Designing a minibinder against a DUF1844 domain-containing protein

The target is a DUF1844 domain-containing protein from unclassified Candidatus Omnitrophota.

Target sequence: MDLHDKMGNTRSELEPNFSIFLTSLGMQAMIFLGEMPNPVNNETKLELARAKYMIDSIAMIRDKAKGNLSAEEQKLIDDILYGLRLKYAEKNK

Starting binder: SSERIRELIRTIREQIEDVREKYGDSSATRIAVLGLLILIEMLEELAEDEDLSEEEVDRRVDGIKNTADYLVRMLEEAFNQ

Folding the sequences together gives this model.
Amino acid sequence: MDLHDKMGNTRSELEPNFSIFLTSLGMQAMIFLGEMPNPVNNETKLELARAKYMIDSIAMIRDKAKGNLSAEEQKLIDDILYGLRLKYAEKNK
Amino acid sequence: SSERIRELIRTIREQIEDVREKYGDSSATRIAVLGLLILIEMLEELAEDEDLSEEEVDRRVDGIKNTADYLVRMLEEAFNQ
């Protein structure tokens, strides 16, 4: 499991669920966008290529999960992508 | 230290209760709450790490606190539109 390792480790006794997984990816993208401080070291740095990779990964996940998401899950991933793409456009002028 | 970690966990739990009461079950609220829960998990893992210096723990606590404050502000801004 790689995402939580990048966040400084996780997962004592929580069961994985799709919404937590998506939100952790969204947070990583926001960190790469320089919009959110890195909670591990309290630093803010724009890494635009990494942000794009993460955003594209979330979009790929939405495409592959199409038809298999609850209404709540669908709304969550759509909202996450909308916000990330807006911030990405602001940073990628 | 351990006391700073436990105090921040308590603060974040209070933030979760407050934002749920104030903003309800909206998608923006749910995203913020999920983010805050992830930060609590990071704090719990930090509390178990006996190899870090007090300076390193303080730095991580500060980073997590700043990120929690960011999530709450982001939610507040979403409702001020």

All structures and substitution effects here are computed predictions, not measurements.

Trial 1. The baseline, meaning the best design so far, is the starting binder. S27D replaces a serine in its second helix that hydrogen-bonds to target D79. True or false: variant and baseline are predicted to bind about equally?

Result: False; the variant is predicted to bind worse and is dropped. It has no reliable pose, plausibly because the new carboxylate repels target D79.

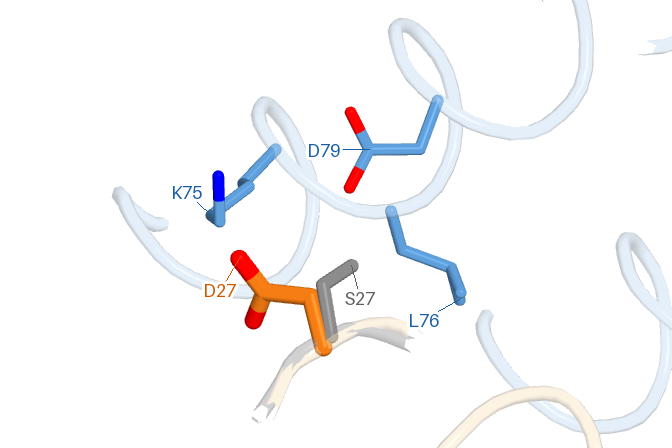
S27D overlaid on the earlier pose near target K75, L76 and D79, with the old side chain gray, the new one orange and target residues blue. Only one of the repeated predictions is pictured each time, with dashes for its possible hydrogen bonds; some don't hold up in repeat predictions, and the text doesn't count them.

Trial 2. M42V changes a second-helix contact with target P39. In the third helix, N66L replaces a hydrogen-bond partner of target N42, and Y70H a ring lying against target E35 and M36. Which way does predicted binding move?

Result: Sharply downward, so the baseline stays. No convincing complex forms. Leucine cannot make asparagine's side-chain hydrogen bond, but any of the three could be responsible.

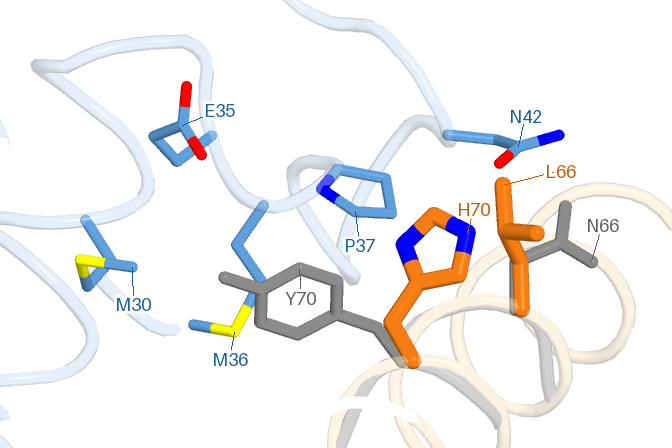
Y70H and N66L overlaid on the earlier pose near target E35, M36, P37 and N42.

Trial 3. Third-helix T67 touches target M36 and hydrogen-bonds to the backbone of target P37. After T67A, is the binder expected to bind more or less avidly?

Result: Much more avidly, it seems, and T67A enters the baseline. Alanine keeps the M36 contact without the hydrogen bond, and binder N66 now meets target P37. A smaller side chain probably lets the helix settle against this target loop.

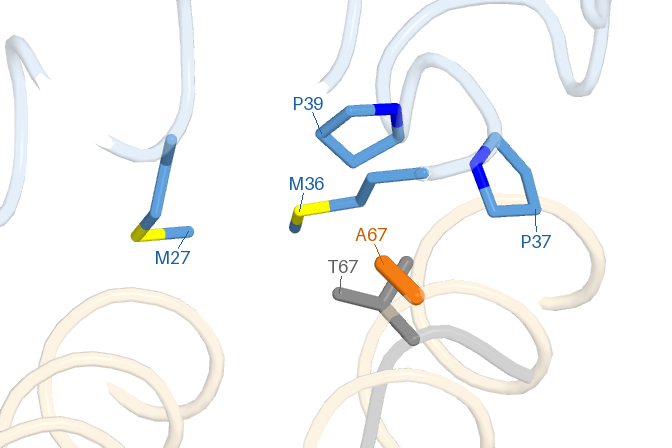
T67A with target M27, M36, P37 and P39.

Trial 4. E17H in the first helix and V33I in the second change residues with no lasting target contact, while M42V alters the contact with target P39. True or false: predicted binding stays about the same?

Result: False; it is far weaker, and the baseline stands. None of the new residues holds a contact. Valine may be too short to reach target P39, which also fits trial 2, though M42V is never tested alone.

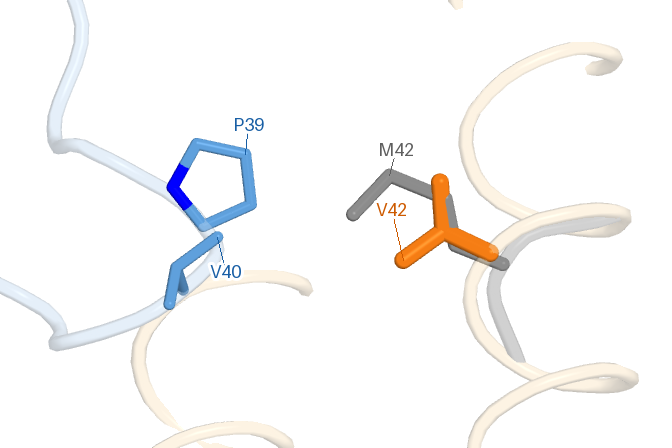
M42V with target P39 and V40.

Trial 5. S27D is paired with E44M. Binder S27 now lies against target K75 while bonding to D79, and E44 has no regular partner. In which direction is binding predicted to go?

Result: Downward; neither is kept. Binder D27 forms a salt bridge with target K75 but sits close to the negative D79, and M44 only grazes target R11. Binder R30 gains target L76, while I31 loses target I80. As in trial 1, repulsion is a likely cost.

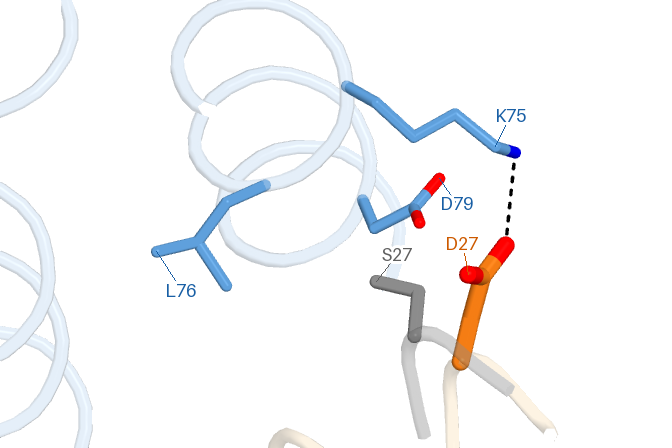
S27D with target K75, L76 and D79.

Trial 6. R13H changes a first-helix residue with no stable contact. S27Y replaces the serine by target K75 and D79, and Y70W the tyrosine on target E35, M36 and P37. Is modelled binding more or less avid?

Result: Far less avid, leaving the baseline unchanged. Both large rings keep their neighbors and add backbone hydrogen bonds, Y27 to target L76 and W70 to target E35. However, binder I31 loses target I80, so the bulk may disturb the fit.

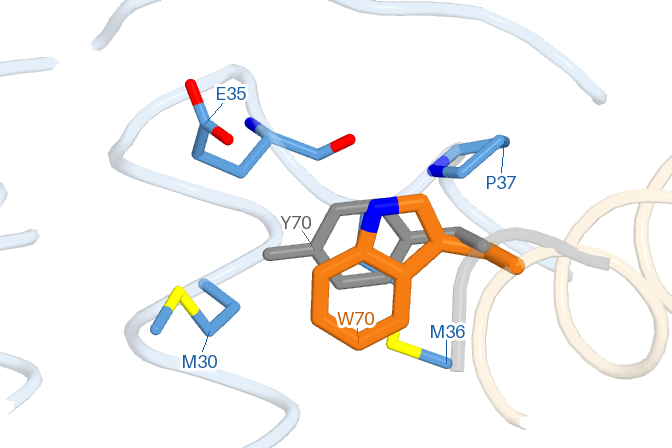
Y70W with target M30, E35, M36 and P37.

Trial 7. E41H alters a second-helix contact with target M7, R59A a third-helix contact with target N41, and E48D a residue with no consistent partner. True or false: this variant and the baseline are expected to bind about equally?

Result: True, so the baseline is retained. Binder H41 meets target L14 instead, A59 brushes target N42, and L39 loses target P39. The original side chains seem dispensable, unless gains and losses cancel.

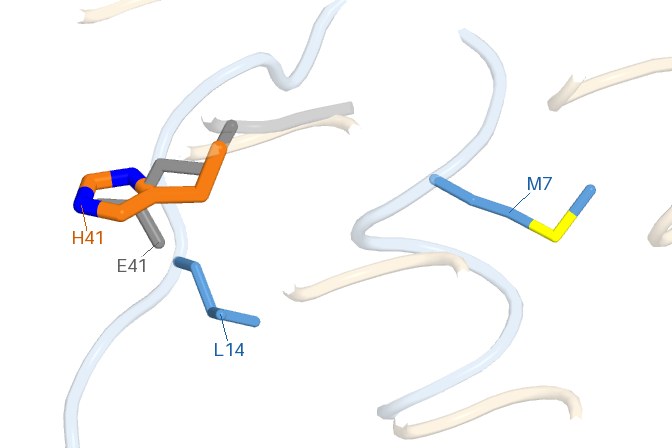
E41H with target M7 and L14.

Trial 8. Second-helix L34 rests on target S19 and T23. In which direction does L34E push predicted binding?

Result: Steeply downward, and it is discarded. The model finds no dependable pose. Burying a charge against this uncharged stretch of target helix is probably costly.

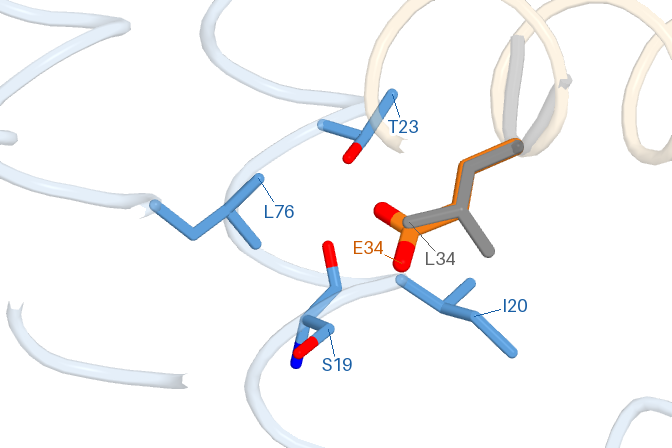
L34E overlaid on the earlier pose near target S19, I20, T23 and L76.

Trial 9. L34S replaces the same leucine on target S19 and T23, and Y70L the ring on target E35, M36 and P37. Should the modelled binder bind more or less avidly?

Result: Much less avidly; the baseline holds. Binder S34 retains only target T23, and L70 only target M36. Binder L71 gains M36, while N66 loses target P37. Serine may leave its site underfilled, but the two effects cannot be separated.

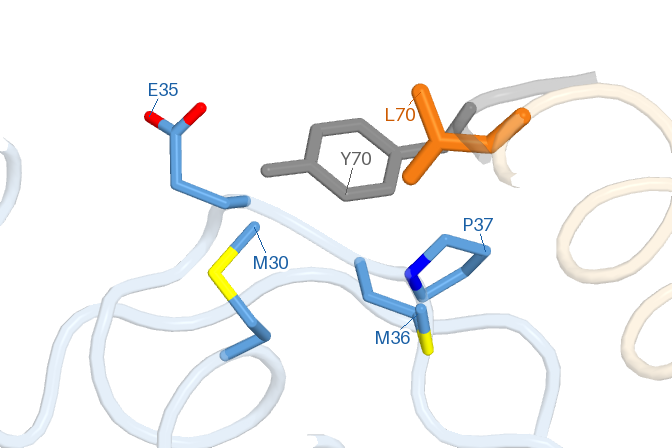
Y70L with target M30, E35, M36 and P37.

Trial 10. L34E, at the contact with target S19 and T23, joins R60I and I64E in the third helix. Binder R60 skims target P39 and V40, and I64 leans on P39. True or false: predicted binding is about equal to the baseline's?

Result: False; it is far worse, with no trustworthy pose, and nothing is kept. L34E does comparable damage alone, so this says little about the other two.

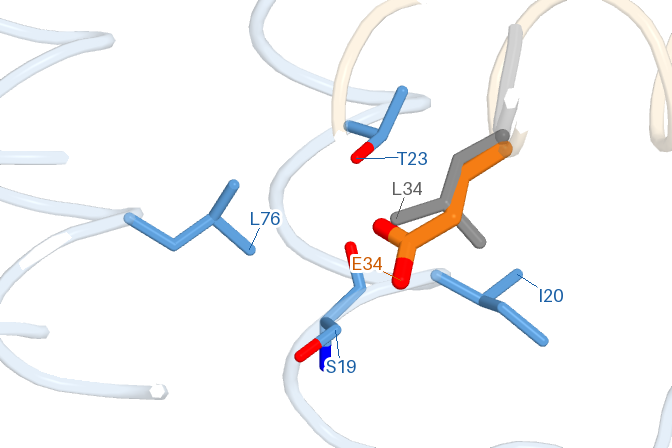
L34E overlaid on the earlier pose near target S19, I20, T23 and L76.

Trial 11. R30E changes a second-helix arginine that forms a salt bridge with target E72, and R60Y changes the light contact with target P39 and V40. Which way does computed binding shift?

Result: Far downward, and the pair is dropped. The binder has no clear placement. Turning the salt bridge into a meeting of negative charges is a likely cause, though tyrosine could also crowd the loop.

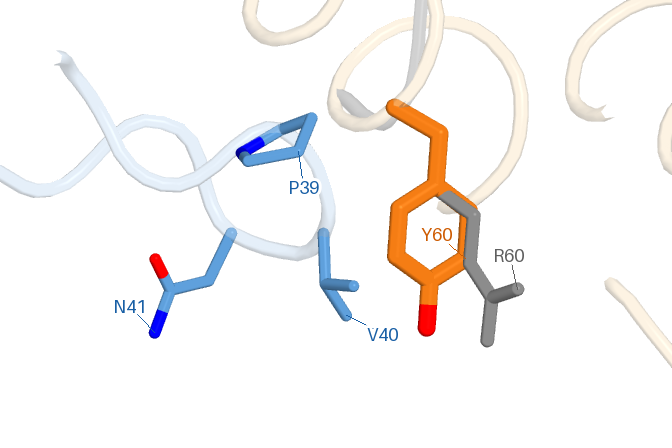
R60Y overlaid on the earlier pose near target P39, V40 and N41.

Trial 12. L34N replaces the leucine on target S19 and T23, and E44A a second-helix glutamate with no steady partner. Is the variant predicted to bind more or less avidly?

Result: More avidly, and both join the baseline. Binder N34 contacts target I20 and T23 and hydrogen-bonds to T23, while L71 gains target M36. A neutral amide of roughly leucine's size may suit the threonine hydroxyl. A44 makes no contact but could stabilize its helix, so the credit is unresolved.

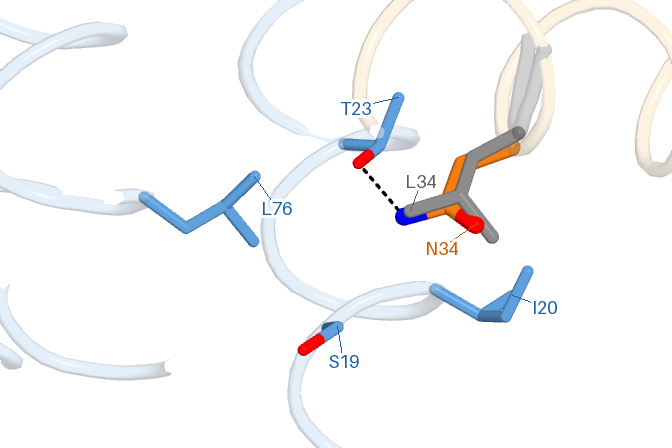
L34N with target S19, I20, T23 and L76.

Trial 13. S27T adds a methyl group to the serine that touches target K75 and bonds to D79. True or false: predicted binding stays about level?

Result: True, and serine remains. Threonine lies against target K75, L76 and D79 without the hydrogen bond. Extra packing may compensate, suggesting that a small neutral residue matters more than the bond itself.

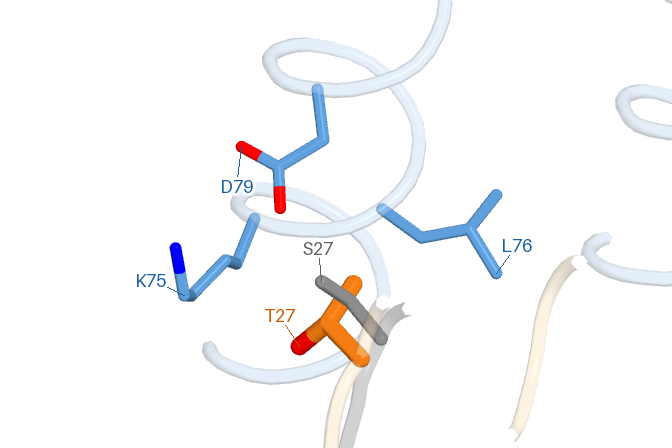
S27T with target K75, L76 and D79.

Trial 14. R60T, I64S and Y70V shrink third-helix residues that contact target V40, P39 and the stretch from E35 to P37, respectively. In which direction do they push predicted binding?

Result: Upward; all three enter the baseline. Binder T60 and S64 form backbone-to-backbone hydrogen bonds with target V40 and P39, respectively, and V70 keeps only target M36. Binder E41 gains target L14, and M74 gains target M30. Smaller side chains probably let the loop approach, though none can be credited alone.

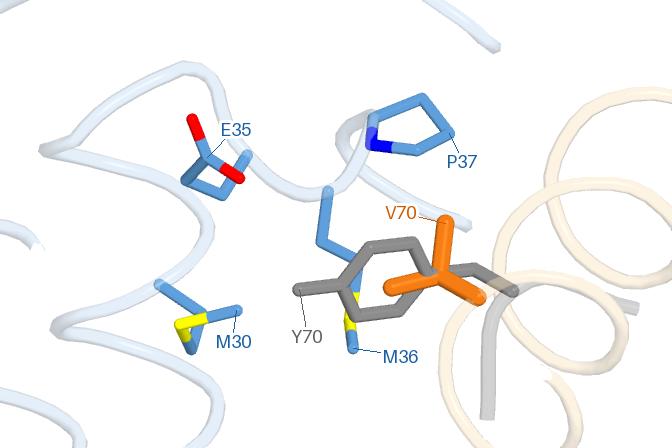
Y70V with target M30, E35, M36 and P37.

Trial 15. L39M changes a second-helix leucine against target M27 and P39, and N66V the asparagine bonded to target N42. Is binding expected to be more or less avid?

Result: Far less avid, so the baseline stays. No credible pose emerges. Valine cannot supply that side-chain bond and is a poor helix former, but the more flexible methionine may contribute too.

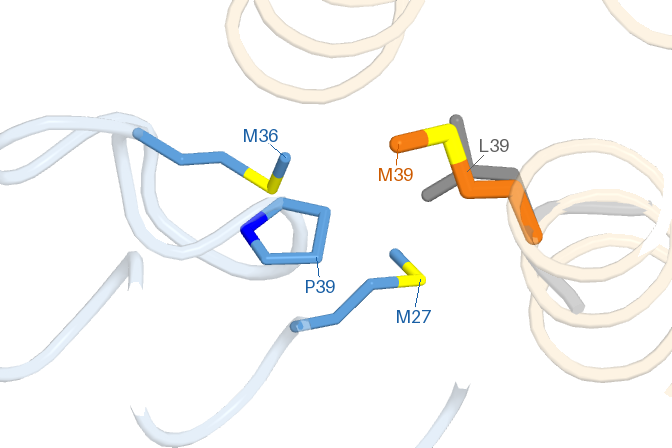
L39M overlaid on the earlier pose near target M27, M36 and P39.

Trial 16. G63P, N66R and M74K all lie in the third helix. Binder G63 lightly touches target P37, N38, P39 and N42, N66 bonds to target N42, and M74 rests on target M30. True or false: predicted binding is about unchanged?

Result: False; it is far worse, and all are dropped. The pose is uncertain. Proline may kink the helix, arginine may crowd the loop, and lysine brings charge to a hydrophobic contact.

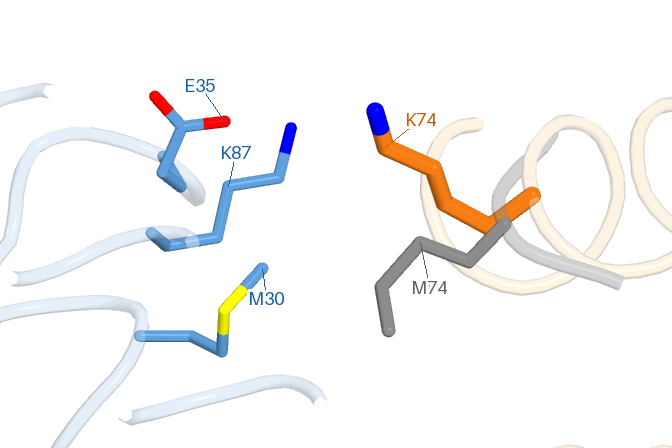
M74K overlaid on the earlier pose near target M30, E35 and K87.

Trial 17. N34Y replaces the asparagine that touches target I20 and bonds to T23, and E41D shortens the contact with target L14. Which way does predicted binding go?

Result: Essentially nowhere, and the baseline is kept. Binder Y34 spreads across target S19, I20, T23 and L76, while D41 meets target K6. Broader packing may offset the lost hydrogen bond.

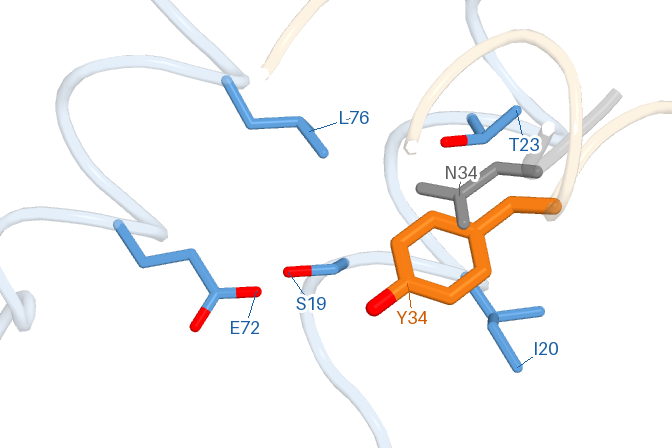
N34Y with target S19, I20, T23, E72 and L76.

The best design comes from trial 14 and carries L34N, E44A, R60T, I64S, T67A and Y70V. It has a confidently modelled interface and is predicted to bind far better than the start.

Final binder: SSERIRELIRTIREQIEDVREKYGDSSATRIAVNGLLILIEMLAELAEDEDLSEEEVDRTVDGSKNAADVLVRMLEEAFNQ

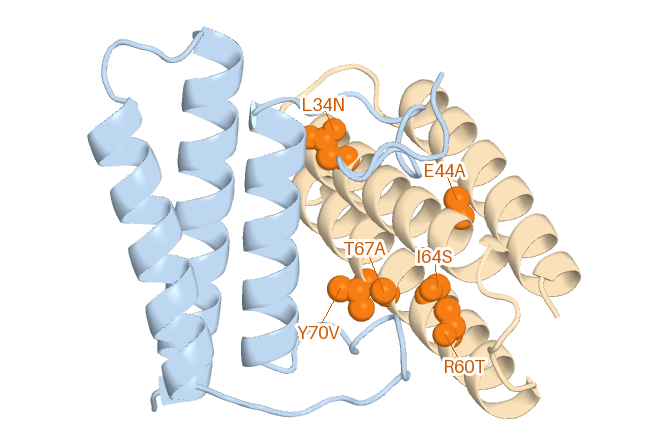
The final complex, with the target pale blue, the binder pale orange and side chains that differ from the start as orange spheres.

On the binder's second helix, the predictions favor serine or threonine at 27 beside target D79, arginine at 30 opposite target E72, and a neutral residue larger than serine at 34 against target T23. Hydrophobic I31, I38, L39 and M42 cover target L76, I80, I20, M27 and P39, although I31 and I38 are never varied. Position 41 appears tolerant.

On the third helix, they favor small residues facing the target loop from M36 to V40: alanine at 67 most clearly, and T60, S64 and V70 as a group. Binder N66 bonds to target N42, while L71 and M74 supply hydrophobic contacts with target M36 and M30.

The predictions argue most directly against negative charge at binder positions 27 and 34. On the weaker evidence of combined substitutions, they also disfavor reversing the charge at 30, shortening M42, replacing N66, putting proline at 63 or lysine at 74, and adding bulk at 27 or 70.